The target was a protein from the Bacteroidota/Chlorobiota group containing an Activator of Hsp90 ATPase homologue 1/2-like C-terminal domain. The site lay mainly along a helical stretch near its C-terminus and the neighbouring loops.

Target sequence: MDSFELTCVFPVSASYLYNAWLDSETHSLFTGGMAAIEPRIDSYFTAWNGYITGKIVELDPPKRILMHWRTTDFPAEAENSLLELTLEEISSGCQLTLRHTEIPKGQGSQYLKGWDLHYFIPMKVYFSTLLN

The binder was a 117-residue nanobody (VHH), starting from this sequence: EVQLVESGGGLVQPGGSLRLSCAASGGFSSSALVGWFRQAPGKEREFVAAIKVRNGGSAYADSVKGRFTISADNSKNTAYLQMNSLKPEDTAVYYCAKLEYNRIDDWGQGTLVTVSS

The predicted pose of the binder on its target:
């Protein structure tokens, strides 16, 4: 099993980021791919036009989201990975800590790079347009 | 099909400035998200700045914030990276890429920036 932790700072409140992640329209806008997600424990979600699927396991608004998470690249028999987002207010905005564990062996580096390129960078750009 | 070509790199002293260009042969789509990345010798490629061409929304790596400015000129189908107050640690090959849905797989040749100490 592969795992990693990433940290990123965004120029919005923790509450804003929490709600944006869990909103179908906003999640779709900042990734550029269709998402269907709602802030309800045990609900299923999709993101990136169905490449990503999963289930919400725990919610602690606005500080924490715990999800089971997989992609179409997971082996058919593999268990879902575990994705934990923790959000902390800081002077420059919100610090997001992303802990991704129980990843199928050999896929960790793929998702490590993917979070940065396909989530964090587009999210930073999206949130900057709210200041304009 | 759009191709992106980087230019404007060179040798500059610490504290100096350079402006990099990223020309799109077919132009930018209204939804284009264009990014600059850099790779120093022995290091992994890292994010520098990105811009949404349609509305000018932009983001910067912390290490360049306040010193670098990304912009786009739709009339010239070109995105720019203005680099001011350059430091030796900014030395790298700079790459322009479209940050499209799904992946960024097509890196250009890059343009070398050397900041001499």
């Amino acid at each position: 099993m592969d795992s990693f932790e990433l940290t990123c700072v965004f120029p919005v409140s923790a509450s804003y980021l929490y709600n944006a992640w869990l909103d179908s329209e906003t999640h779709s806008l900042f990734t550029g791919g269709m998402a269907a997600i709602e802030p309800r424990i045990d609900s299923y979600f999709t993101a990136w036009n169905g490449y990503i699927t999963g289930k919400i396991v725990e919610l602690d608004p606005p500080k924490r989201i715990l999800m089971h998470w997989r992609t179409t690249d997971f082996p058919a028999e593999a268990e879902n990975s575990l994705l934990e987002l923790t959000l902390e207010e800081i002077s420059s905005g919100c610090q997001l800590t992303l802990r991704h564990t129980e990843i199928p062996k050999g896929q960790g580096s793929q998702y490590l790079k993917g979070w940065d390129l396909h989530y964090f960078i587009p999210m930073k750009v999206y949130f900057s347009t709210l200041l304009n | 099909e759009v191709q992106l070509v980087e230019s404007g790199g060179g040798l500059v002293q610490p504290g100096g400035s350079l402006r990099l260009s990223c020309a799109a042969s077919g132009g930018f789509s209204s939804s284009a998200l264009v990014g600059w990345f850099r790779q120093a010798p022995g290091k992994e490629r890292e994010f520098v700045a990105a811009i949404k061409v349609r509305n000018g929304g932009s983001a910067y790596a912390d290490s360049v914030k306040g010193r670098f400015t990304i912009s786009a000129d739709n009339s010239k189908n070109t995105a720019y990276l203005q680099m001011n107050s350059l430091k030796p640690e900014d030395t790298a090959v700079y790459y322009c890429a479209k940050l499209e849905y799904n992946r960024i797989d097509d890196w250009g040749q890059g343009t070398l920036v050397t900041v001499s100490s």

Residues are numbered sequentially along each chain, with no antibody scheme. All structures and effects here were computed, and none comes from a measurement.

At the start, binder Leu33 lay against target Pro122 and Val125, and the framework's Phe37 and Phe47 covered target Ile121. The backbone of binder Ser58 hydrogen-bonded to target Ser128, while Tyr101 in CDR3 met target Trp48 and Asn49. Every change below was made in the binder.

The first step, Asn102Ser + Arg103Trp in CDR3, ranked higher and became the working design. Neither old residue had held a steady contact. The pose shifted, and Trp103 settled among target Trp48, Tyr51, Ile52, Trp69, Gly114, His118 and Tyr119, while Ser102 only grazed target His118. An indole suits such an aromatic pocket and probably drove the gain, although it was not tested alone.

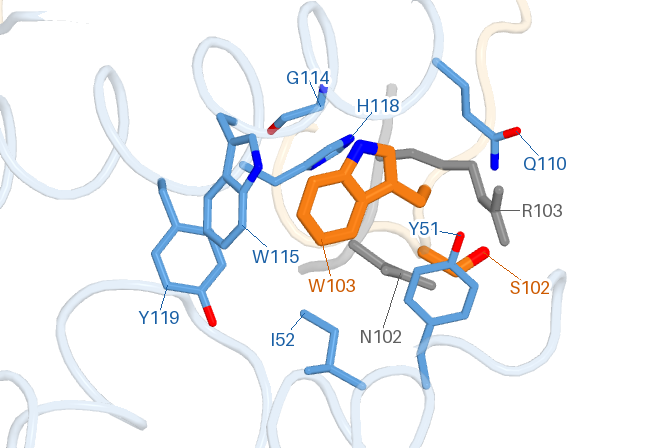
Arg103Trp + Asn102Ser near target Tyr51, Ile52, His118 and Tyr119, with the old binder laid onto the new pose, old side chains gray, new ones orange and target residues blue. Each close-up shows one of several predicted models, with close polar atoms joined by dashes; a bond that most other predictions lack is treated as absent in the text.

Leu33Tyr + Ala50Val + Lys52Gly, in CDR1 and CDR2, ranked far lower and was dropped. Leu33 had rested on target Pro122 and Val125, and the other two had lightly touched Val125. The variant could not be placed reliably on the target, so crowding by the larger side chains is only a guess.

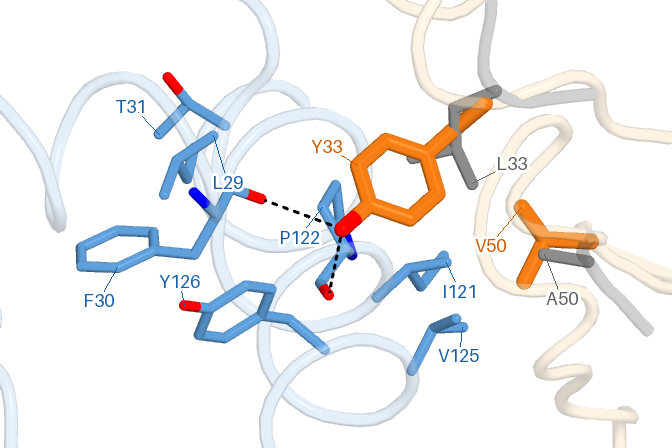
Leu33Tyr + Ala50Val beside target Ile121, Pro122 and Val125.

With Ser31Asn + Ile104Ser, predicted binding was stronger, and both changes were kept. In CDR1, Ser31 had made no steady contact, whereas the longer amide of Asn31 hydrogen-bonded to the backbone of target Gly32. Ser104 gave up the isoleucine's faint contact with target His118. The new bond is the likelier explanation, though the two changes were not separated.

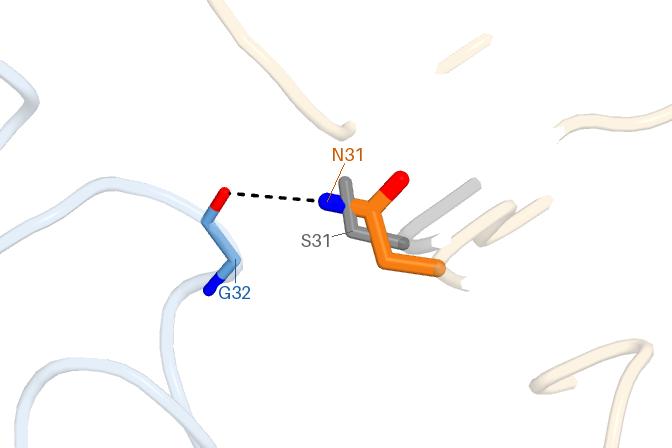
Ser31Asn beside target Gly32.

The modelled interaction got weaker with Gly57Ser + Ser104Asn, which was set aside. Gly57 in CDR2 had skimmed target Val125, Ser128 and Thr129. Serine no longer reached Ser128, and the backbone bond from binder Ser58 to that residue disappeared. Position 104 had no steady contact either way, which suggests the trouble lay at 57.

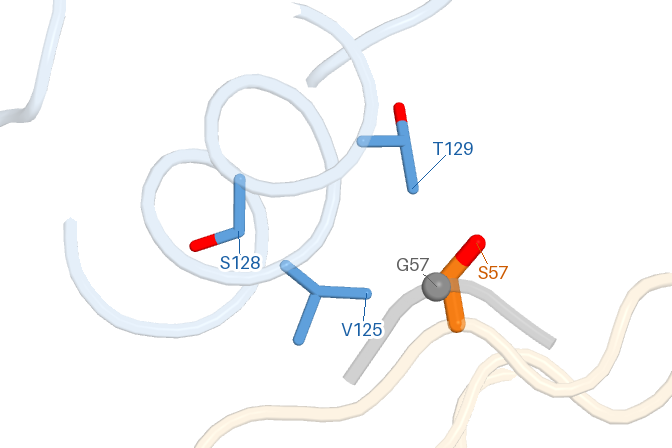
Gly57Ser facing target Val125, Ser128 and Thr129.

Lys52Val + Gly57Trp was predicted to be severely damaging and was not kept. Both CDR2 residues had been in light contact with target Val125, and Lys52 also with target Leu29. No trustworthy arrangement of the complex emerged. An indole may be too large to replace a glycine so near the helix, but the valine could also be responsible.

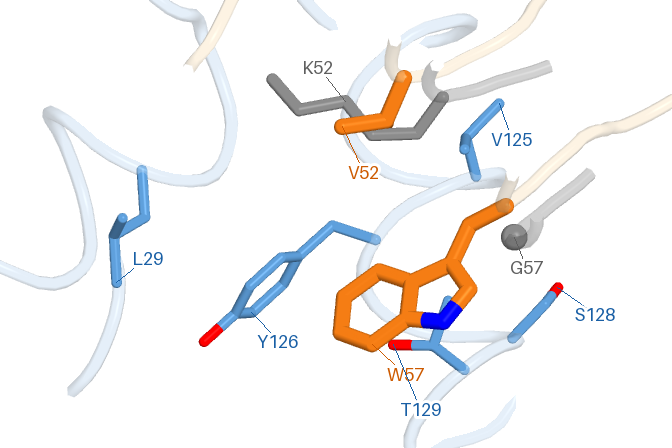
Gly57Trp + Lys52Val near target Leu29, Val125, Ser128 and Thr129.

Ile51Leu + Tyr101Phe was predicted to be tolerated, ranking about level, so the working design stayed as it was. Leu51 in CDR2 picked up a marginal contact with target Val125. Tyr101 by now only brushed target Gly32, Trp48 and Asn49, and phenylalanine brushed Trp48 alone. The tyrosine hydroxyl apparently contributed little in this pose.

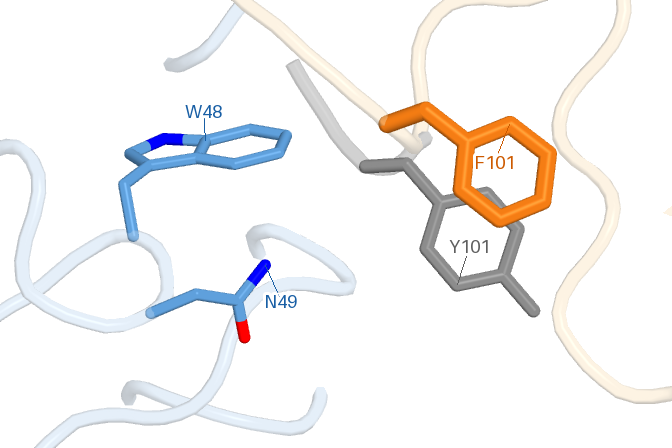
Tyr101Phe beside target Trp48 and Asn49.

Leu33Ile + Gly57Met was predicted to bind worse and was discarded. The β-branched Ile33 kept target Pro122 but lost Val125. Met57 lay against target Tyr126 and Thr129, and the bond from binder Ser58 to target Ser128 was again missing. Binder Lys52 gained a hydrogen bond to the backbone of target Leu29, and binder Glu100 met target Gly32, but these evidently did not compensate.

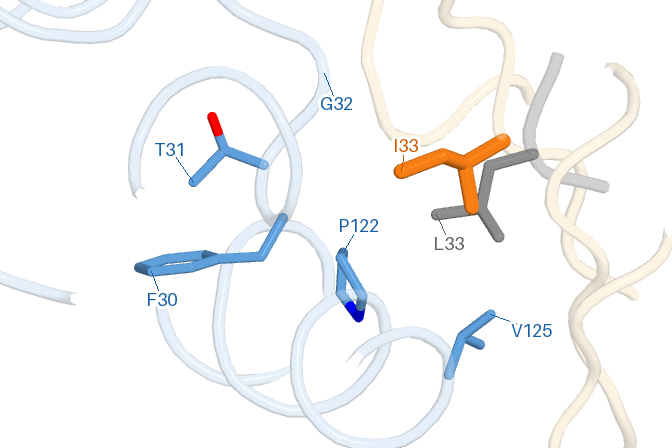
Leu33Ile near target Pro122 and Val125.

Tyr101Gly, made alone, was predicted to be advantageous and entered the working design. The ring's loose contacts with target Gly32, Trp48 and Asn49 gave way to a hydrogen bond from the glycine backbone to Asn49. Removing the side chain probably let CDR3 approach more closely or adopt a better backbone conformation.

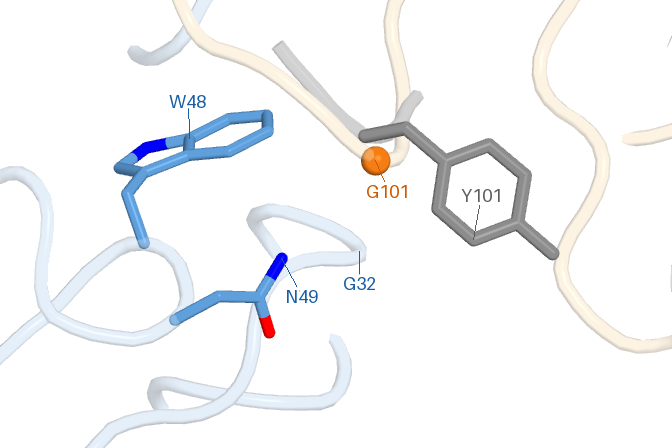
Tyr101Gly near target Gly32, Trp48 and Asn49.

Gly57Ala left the ranking essentially unchanged and was not adopted at this step. Alanine made the same light contacts as glycine with target Val125, Ser128 and Thr129, and the bond from binder Ser58 survived, so there seemed to be room for a methyl group. Binder Trp103 also reached target Tyr111, without evident benefit.

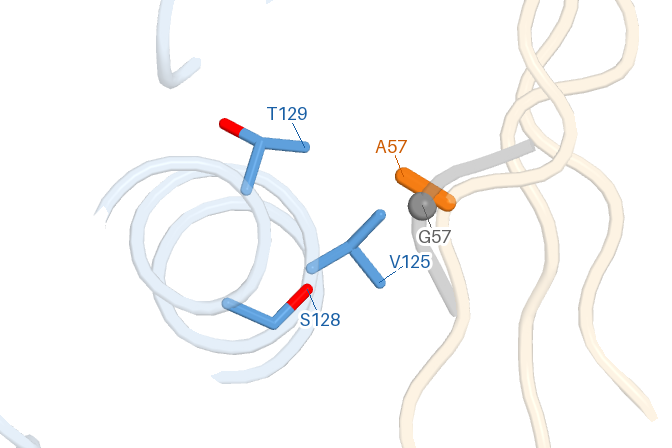
Gly57Ala facing target Val125, Ser128 and Thr129.

Predicted binding was weaker for Leu99Tyr + Ser102Trp in CDR3, and neither was retained. Leu99 had bonded through its backbone to target His118. Tyr99 hydrogen-bonded to the backbone of target Thr31 and to His118, and leaned on Pro122. Trp102, like the serine, merely grazed target Trp48 and His118. The contacts do not explain the decline.

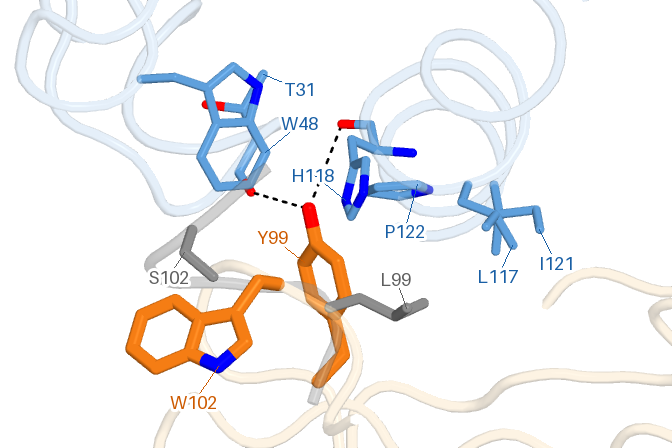
Leu99Tyr + Ser102Trp near target Thr31, Trp48, His118 and Pro122.

Lys52Leu + Gly57His ranked much lower and was left behind. Leu52 kept a faint contact with target Val125 but lost the one with Leu29. His57 rested on target Thr129, and binder Ser58 lost its bond to target Ser128. The ring may have pushed CDR2 off the helix, though the loss of the lysine could also have contributed.

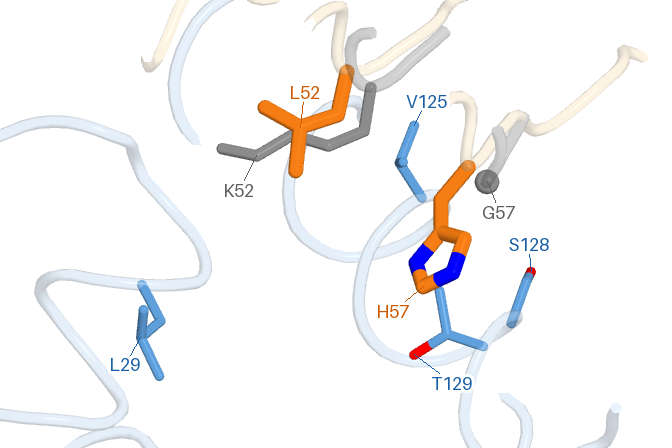
Gly57His + Lys52Leu near target Leu29, Val125, Ser128 and Thr129.

Gly57Asp on its own was predicted to be damaging, so glycine stayed. Aspartate pressed against target Thr129 and left Val125 and Ser128, and the bond from binder Ser58 broke. Serine, methionine and histidine at 57 had accompanied the same loss, which suggests that side chains larger than alanine disturb the neighbouring backbone whatever their charge.

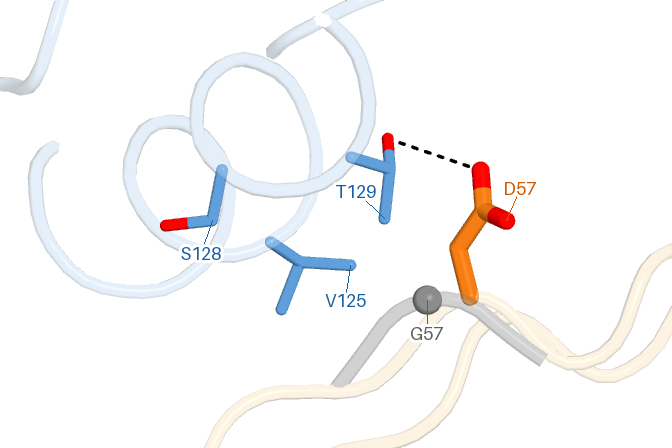
Gly57Asp facing target Val125, Ser128 and Thr129.

The modelled interaction got much stronger with Lys52Arg + Gly57Ala + Asp105Glu, which became the working design. Where lysine had made only glancing contacts, Arg52 hydrogen-bonded to the backbone of target Phe30 and Thr31, a good use of a guanidinium's several donors. In CDR3, Asp105 had had no steady partner, but the longer Glu105 lay against target Leu117 and hydrogen-bonded to His118.

Elsewhere, binder Leu99 lost its bond to that histidine, binder Ser102 gained one to the backbone of target Trp48, and binder Trp103 reached target Tyr111. Ala57 kept glycine's contacts and had been neutral alone, so the gain probably came from Arg52, Glu105 or both.

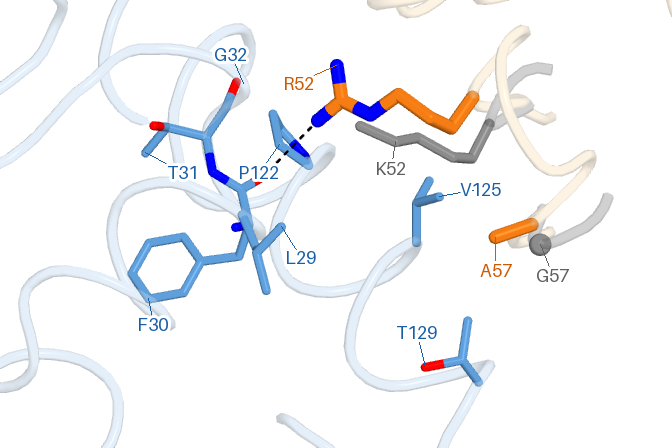
Lys52Arg + Gly57Ala near target Phe30, Thr31, Val125 and Thr129.

Leu33Asp + Ala59Leu + Ser104Asp was predicted to bind far worse and was abandoned. Asp33 hardly reached target Pro122 and Val125, a nonpolar patch ill suited to a carboxylate. Leu59 in CDR2 met target Lys124 and Val125 just as alanine had, and Asp104 lost a faint contact with target His118. Hydrogen bonds from binder Arg52, Ser58 and Ser102 to target Thr31, Ser128 and Trp48, respectively, also vanished. New contacts from binder Glu100 and Glu105 to target Trp48 and Lys113 apparently could not offset so broad a disturbance.

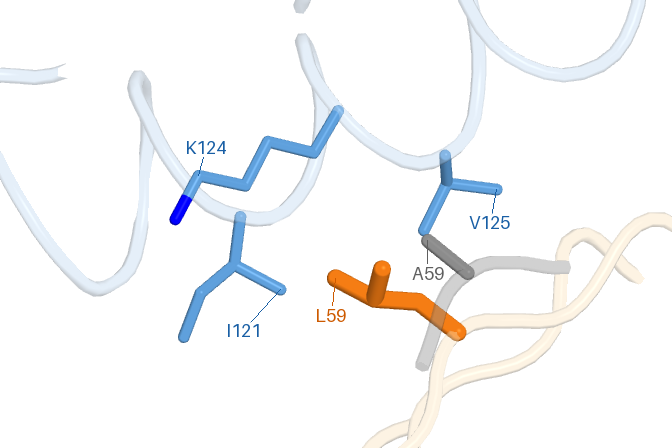
Ala59Leu beside target Ile121, Lys124 and Val125.

Leu33Trp + Ser102Thr ranked far lower and was not carried forward. It replaced the leucine covering target Pro122 and Val125, along with a serine that bonded to the backbone of target Trp48 and lay against Tyr51. The modelled binder found no dependable position. As with tyrosine at 33, excess bulk is plausible, but threonine's extra methyl cannot be excluded.

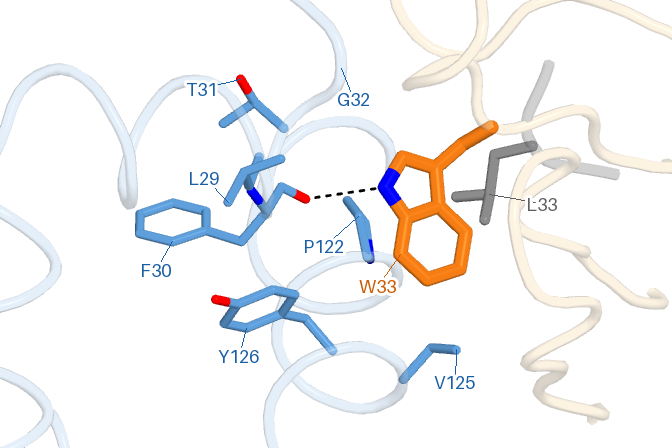
Leu33Trp near target Phe30, Pro122 and Val125.

Predicted binding was much weaker with Asn31Leu + Arg52Leu + Ser58Leu, and the working design was left intact. The geometry of the complex became too uncertain to read. Leucine side chains cannot make the bonds that Asn31 and Arg52 had formed with the backbone of target Phe30, Thr31 and Gly32, which is a likely cause. Ser58 had bonded through its own backbone, so the effect of replacing it is less clear.

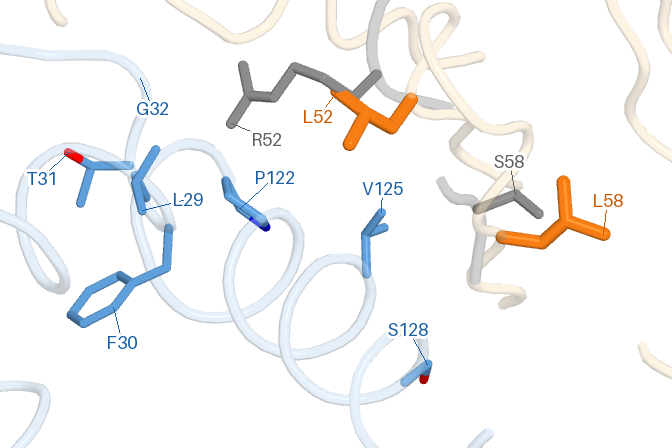
Arg52Leu + Ser58Leu near target Phe30, Thr31 and Ser128.

The best design overall carried Ser31Asn + Lys52Arg + Gly57Ala + Tyr101Gly + Asn102Ser + Arg103Trp + Ile104Ser + Asp105Glu. It ranked far higher than the start, and its interface was predicted with confidence.

Final sequence: EVQLVESGGGLVQPGGSLRLSCAASGGFSSNALVGWFRQAPGKEREFVAAIRVRNGASAYADSVKGRFTISADNSKNTAYLQMNSLKPEDTAVYYCAKLEGSWSEDWGQGTLVTVSS

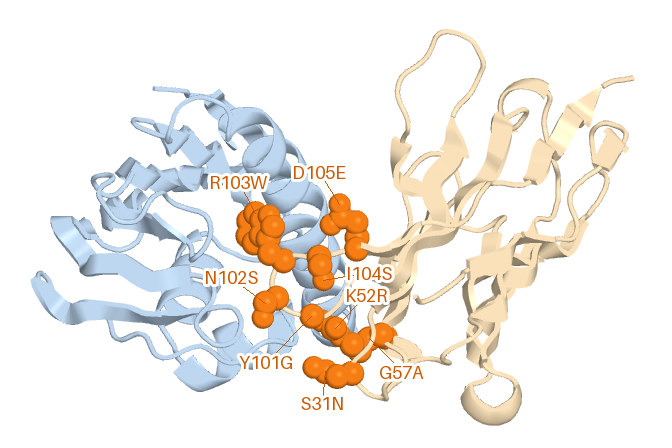
The whole final complex, with the target pale blue, the binder pale orange and side chains that differ from the start as orange spheres.

For this target, the predictions favored a tryptophan at binder position 103, filling the pocket lined by target Trp48, Tyr51, Trp69, Trp115 and Tyr119. Beside it they favored small residues, Gly101 and Ser102, and a glutamate at 105 to reach target His118. The target backbone from Phe30 to Gly32 was best met by hydrogen-bond donors, Asn31 and Arg52. Along the target's helical face from Leu117 to Val125, nonpolar binder residues carried the interface: Leu33, Phe37, Phe47, Ala59 and Trp107.

The predictions argued against anything larger than alanine at binder position 57, next to the backbone bond from Ser58 to target Ser128. Every design that replaced Leu33, or put glycine or an aliphatic residue at 52, also ranked lower, although those changes always came with others.